# Designing a nanobody against PurS

The target is phosphoribosylformylglycinamidine synthase subunit PurS from Thermoplasmata.

Target sequence: MLKAKVEVRLKKGVVDPEGKNITKALHLLHFNEVKEVKVAKVFEIFIADEKKEEAMKKVDEMCKKLLANPVINEYSISIEEIHD

Starting nanobody, numbered sequentially along the chain: QVQLVESGGGVVQTGDSLMLSCTVSGHISDSNVMGWFRQTPRKQREFVAAISALSDKTIYGNSVKGRFTVSRDNAKNMVYLRMNSLKPEDTAVYFCAVREWSSLTPESMADADYWGQGTQVTVSS

Modelled complex:
Amino acid sequence: MLKAKVEVRLKKGVVDPEGKNITKALHLLHFNEVKEVKVAKVFEIFIADEKKEEAMKKVDEMCKKLLANPVINEYSISIEEIHD
Amino acid sequence: QVQLVESGGGVVQTGDSLMLSCTVSGHISDSNVMGWFRQTPRKQREFVAAISALSDKTIYGNSVKGRFTVSRDNAKNMVYLRMNSLKPEDTAVYFCAVREWSSLTPESMADADYWGQGTQVTVSS
């Protein structure tokens, strides 16, 4: 079985409204040392009956079609074999 | 810990070819982008070339298109830069760079996660 860890984040220069709102809330809670918060998503995808090379191609397609928006996002993929 | 080590630099003559190599040690994402920048004392660091692990797509700086070729060896975790038809203007310190994210643009590569120490290429007239 394969486990793909996919991290999806905003590209540099793209505005992060959720991160900005969280920064403001942390300042209200007296964490004034916080300079900036950036939000990312992590997906852990469990894939059966597949070779790593083919799984890599499929996970890349999942990112392009669903998990990310290529205009505003970039993503990082790491695939490892796990034992059930 | 990730480390990048460049090799293959040297002194050559105008019109010569040279191949640079960069060895990447440590764990990096499977969606990495590897590439090359160069620096001269008078100019800001210039993007040279990059190649994606996901697609094998390549991009090149305008000043090197048609003369330089970037390639990679996944089994050895290496990236290469073959430089043909070298000119004195190509004289620079060449840096290897690795980025663990999918974006493949000169701008994204300028914000790479890891950088090598550089190797000098000198092209005499």

All structures and binding effects here are computed predictions, not experimental measurements.

## Round 1: S29N+S31Y

Against the starting design, S29N+S31Y is predicted to leave a far poorer binder. In CDR1, Ser29 only grazes the target, while Ser31 pairs backbone to backbone with target Ile77. Bulky tyrosine might disturb that pairing in this setting, but the variant cannot be placed reliably. The starting sequence remains the working design.

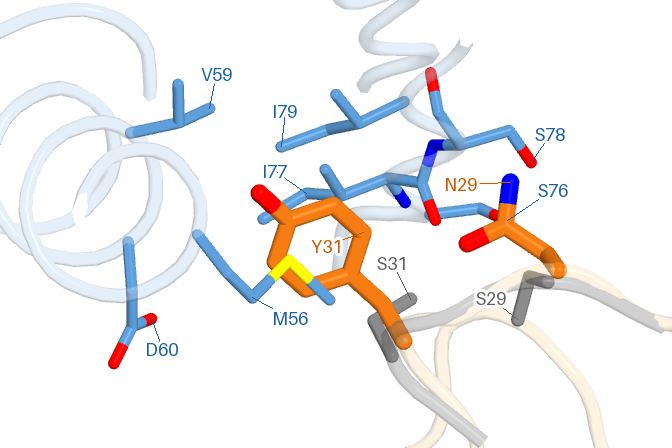
S29N+S31Y overlaid on the earlier pose near target Met56, Ser76 and Ile77, with old side chains gray, new ones orange and target residues blue. Only one of the repeated predictions is pictured each time, with dashes for its possible hydrogen bonds; some don't hold up in repeat predictions, and the text doesn't count them.

## Round 2: S29N+S55G

The predicted effect of S29N+S55G, judged against the working design, is an improvement. Asn29 reaches further than serine and hydrogen-bonds to target Ser76. Position 55 in CDR2 makes no lasting contact before or after, but glycine may let the loop adjust, as neighboring Leu54 now meets target Lys57. Both substitutions are carried forward.

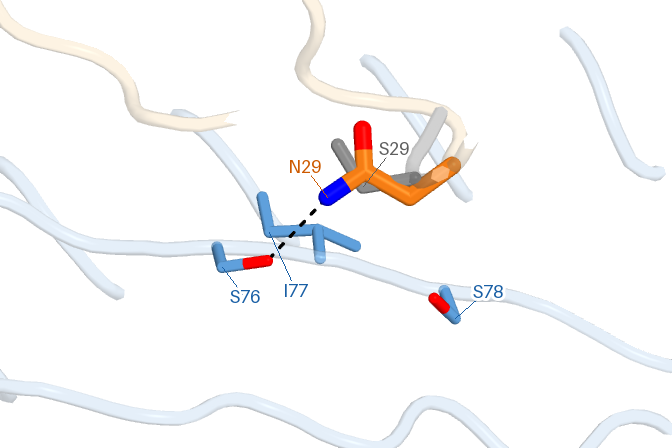
S29N beside target Ser76, Ile77 and Ser78.

## Round 3: W101F+S103T

The binding prediction for W101F+S103T is unfavorable. In CDR3, Phe101 touches the same target strand residues as tryptophan, and Thr103 keeps the hydrogen bond to target Glu74. These contacts do not explain the decline, although a smaller ring may cover the strands less fully. Neither substitution is kept.

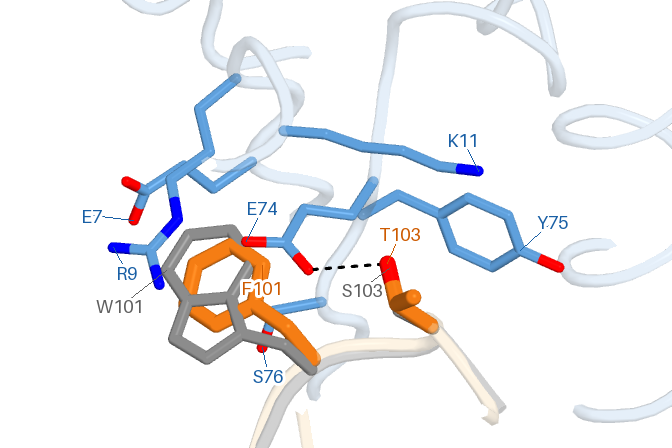
W101F+S103T beside target Glu7, Arg9 and Glu74.

## Round 4: N29F+L54M

Modelled binding after N29F+L54M is much weaker. Phe29 rests against target Ser76 and Ser78 but cannot supply asparagine's hydrogen bond, and binder Ser31 loses a bond to the target Ile77 backbone. Met54 keeps leucine's helix contacts. Lost polar bonding is a plausible cause, and the pair is dropped.

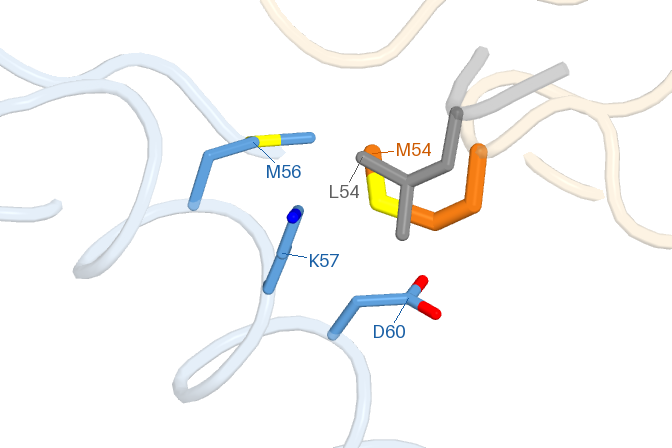
L54M beside target Met56, Lys57 and Asp60.

## Round 5: N29R+S102Q

N29R+S102Q is predicted to leave a far poorer binder than the working design. Previously, Asn29 bonds to target Ser76, and Ser102 in CDR3 to the backbone of target Tyr75. Longer side chains may not fit so near the strand, though no dependable complex emerges to show this. Both are discarded.

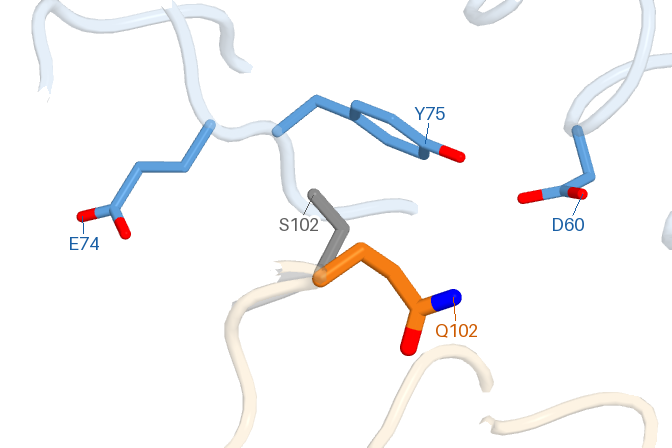
S102Q near target Asp60, Glu74 and Tyr75.

## Round 6: N29S+M34R

The computed effect of N29S+M34R on binding is roughly neutral. Ser29 gives up the hydrogen bond to target Ser76, while CDR1 position 34 has no stable contact with either side chain. This suggests the bond is dispensable, and cautions against crediting Asn29 alone for round 2. The working design stands.

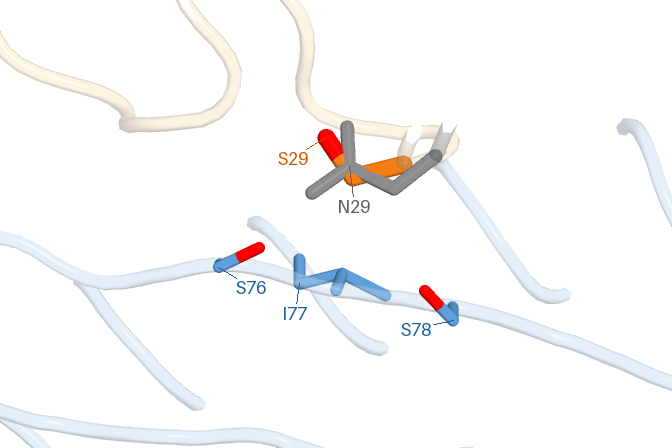
N29S beside target Ser76, Ile77 and Ser78.

## Round 7: D30E+S31R

The prediction for D30E+S31R is strongly unfavorable. Binder Asp30 forms a salt bridge with target Lys52 and, like Ser31, pairs with the backbone of target Ile77. Glutamate preserves the charge, but lengthening both residues may upset this close fit. The variant's position is uncertain, and it is set aside.

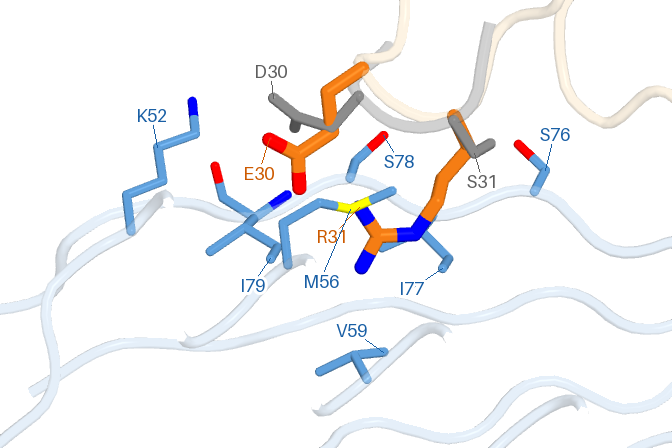
D30E+S31R overlaid on the earlier pose near target Lys52, Met56 and Ile77.

## Round 8: S31I+R99K

Binding after S31I+R99K is expected to be much weaker. Branched isoleucine may crowd the backbone pairing at position 31, and lysine may not reproduce the salt bridge from CDR3 Arg99 to target Glu74. Without a trustworthy pose, both ideas remain conjecture. Neither substitution is retained.

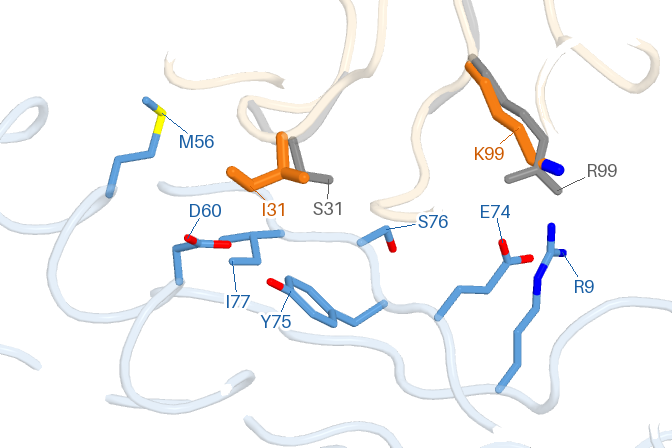
S31I+R99K near target Arg9, Glu74 and Ile77.

## Round 9: W101M+D111E

Against the working design, W101M+D111E is predicted to give a poorer binder. Met101 loses tryptophan's contact with target Glu7, and binder Asn29 and Glu100 lose their hydrogen bonds to target Ser76. A new salt bridge from CDR3 Glu111 to target Lys12 apparently cannot compensate, so the pair is dropped.

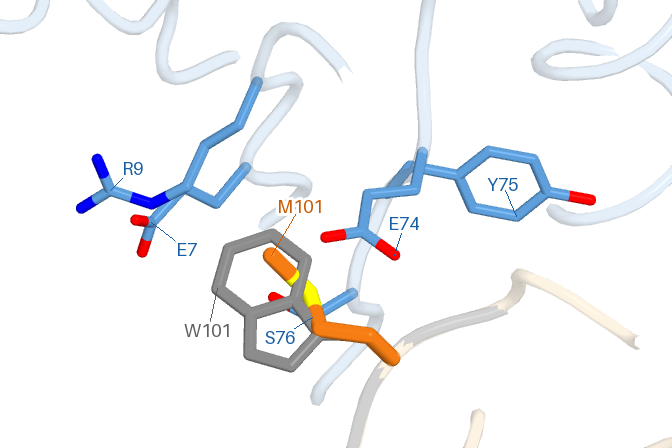
W101M near target Glu7, Arg9 and Tyr75.

## Round 10: S31Y+T58I

The modelled effect of S31Y+T58I on binding is an improvement. Tyr31 trades serine's bonds to target Ile77 for broader packing, reaching target Met56 and Tyr75 and hydrogen-bonding to Asp60 on the helix. Binder Asp30 also loses its strand hydrogen bonds, while CDR2 position 58 still makes no persistent contact.

This variant differs from that of round 1 only by Gly55 and Ile58, so tyrosine's fit seems to depend on CDR2. Both substitutions join the working design.

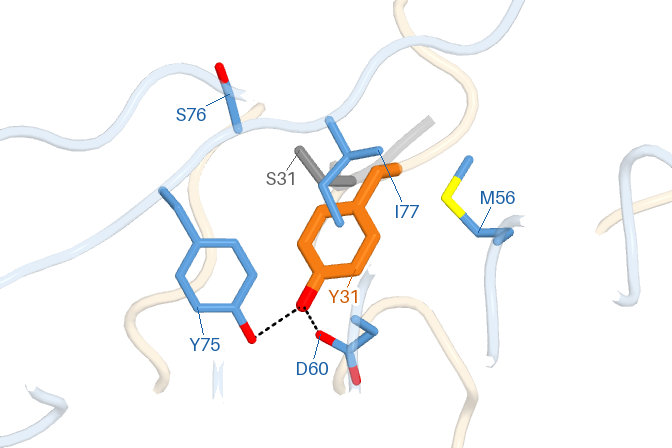
S31Y among target Met56, Asp60, Tyr75 and Ile77.

## Round 11: L54I+S103D

The prediction for L54I+S103D shows essentially no effect on binding. Ile54 keeps contact with target Lys57 but loses Asp60. Asp103 gains a salt bridge to target Lys11, but replaces serine's hydrogen bond to target Glu74 with a like-charge encounter. Gains and losses may cancel, and the working design is unchanged.

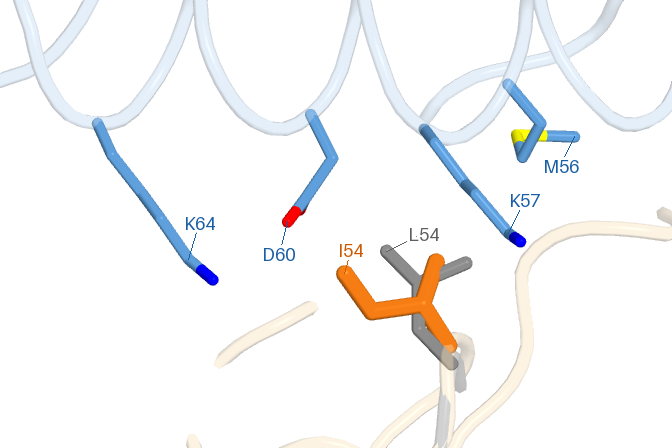
L54I near target Lys57 and Asp60.

## Round 12: E100Y+S103R

Predicted binding after E100Y+S103R is much weaker. In the working design, Glu100 only brushes the target, while Ser103 bonds to target Glu74. Arginine might be too large there, or be repelled by target Lys11, but no reliable arrangement is found. Both substitutions are discarded.

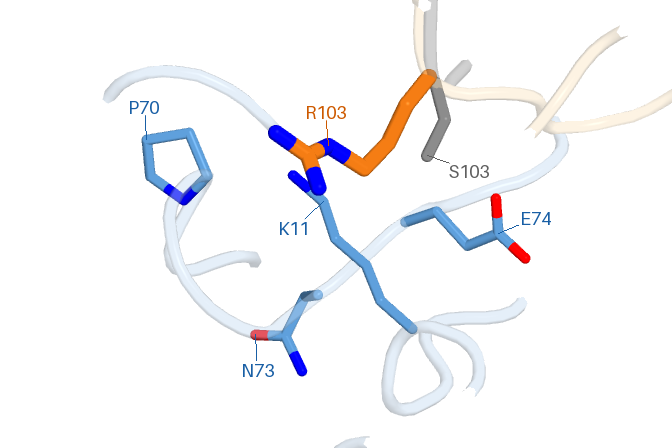
S103R overlaid on the earlier pose near target Lys11 and Glu74.

## Round 13: Y31M+V33A

Against the working design, Y31M+V33A is predicted to yield a better binder. Met31 loses tyrosine's bond to target Asp60 but still lies against Met56, Tyr75 and Ile77. Both it and binder Asp30 regain backbone pairing with target Ile77. Flexible methionine seems to allow hydrophobic packing and strand pairing together. CDR1 position 33 has no stable contact either way, though alanine could help indirectly. Both are carried forward.

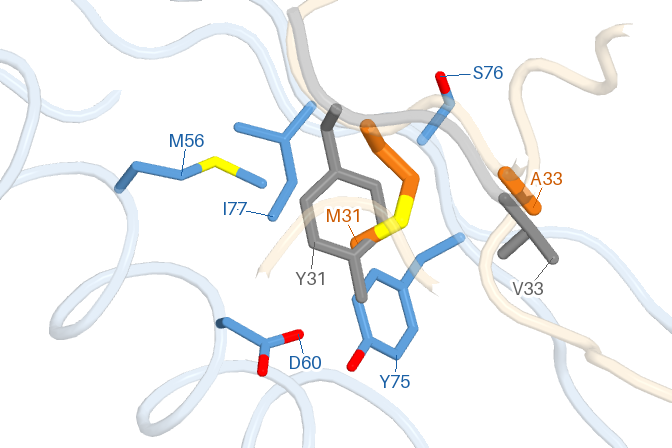
Y31M+V33A with target Met56, Tyr75 and Ile77.

## Round 14: E100D+S103N

The computed effect of E100D+S103N is a large reduction in binding. The shorter Asp100 loses a backbone hydrogen bond to target Ser76, and Asn103 touches target Lys11 and Glu74 without serine's hydrogen bond. Binder Asn29 and Met31 also lose strand contacts, suggesting that the disturbance spreads to CDR1. Neither substitution is kept.

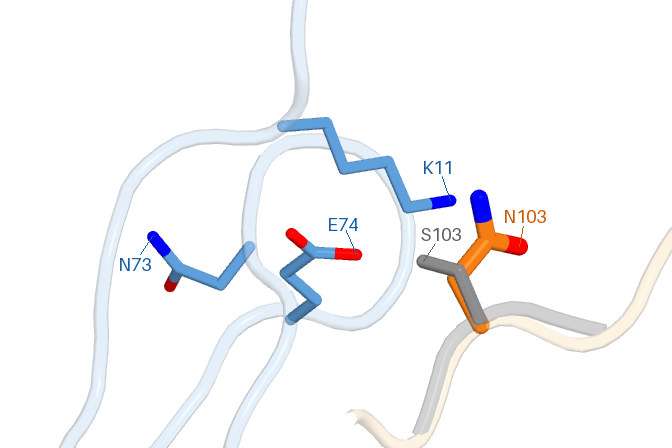
S103N near target Lys11, Asn73 and Glu74.

## Round 15: M31S+W101F

The prediction for M31S+W101F is strongly unfavorable. Ser31 retains backbone pairing but gives up methionine's contacts with target Met56 and Tyr75, while Phe101 keeps tryptophan's partners. The decline exceeds that of round 3, which also includes W101F, hinting that packing at position 31 matters. The pair is dropped.

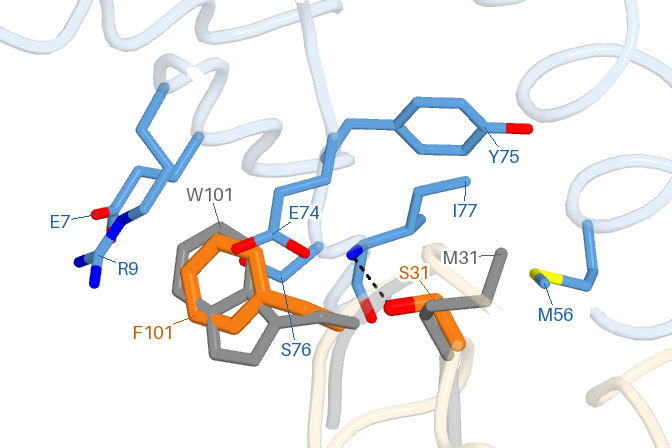
M31S+W101F near target Arg9, Met56, Tyr75 and Ile77.

## Round 16: W101R+S103R

Binding after W101R+S103R is predicted to be much weaker. The binder gives up Trp101's broad ring and Ser103's bonding hydroxyl for positive charges near target Arg9 and Lys11. Repulsion is plausible, though the variant has no credible bound structure. The working design stands.

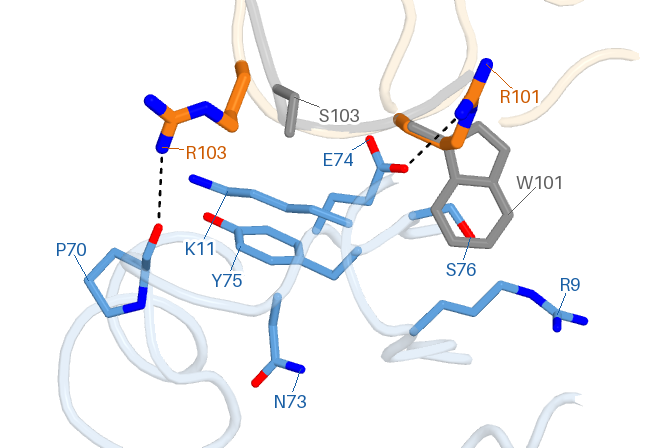
W101R+S103R overlaid near target Arg9, Lys11 and Glu74.

## What this target wants from a binder

The best design comes from round 13, carries S29N+S31M+V33A+S55G+T58I, and is predicted to bind far better than the start.

Final sequence: QVQLVESGGGVVQTGDSLMLSCTVSGHINDMNAMGWFRQTPRKQREFVAAISALGDKIIYGNSVKGRFTVSRDNAKNMVYLRMNSLKPEDTAVYFCAVREWSSLTPESMADADYWGQGTQVTVSS

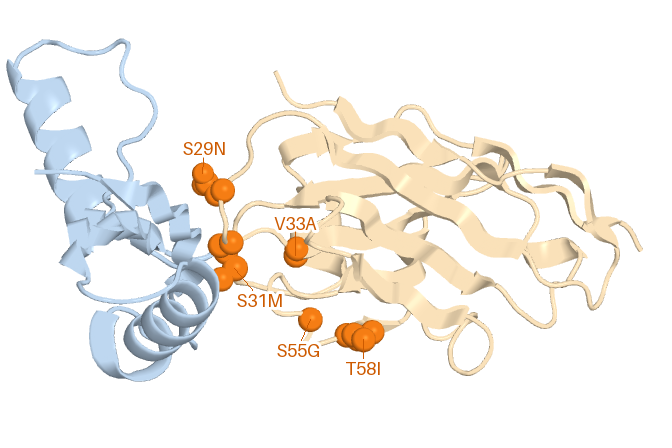
The final complex, with the target pale blue, the binder pale orange and side chains that differ from the start as orange spheres.

The predictions favor a binder that follows the target strand from Glu74 to Ile79. In CDR1, they favor acidic Asp30 facing target Lys52, and flexible, hydrophobic Met31 reaching target Met56 while preserving backbone pairing. Position 29 suits a small polar residue.

In CDR3, they favor the large aromatic Trp101 across the strands, positive Arg99 beside target Glu74, Glu100 with its backbone bond to target Ser76, and compact, hydrogen-bonding serines at 102 and 103. In CDR2, aliphatic Leu54 rests on the helix, although Ile54 with Asp103 is tolerated. Binder Ala33, Gly55 and Ile58 accompany gains without lasting contacts.

The predictions disfavor variants with Trp101 replaced, arginine at 103, or bulky residues at 29, and an added peripheral salt bridge does not ensure a gain. Because substitutions come in pairs, these individual preferences remain inferences.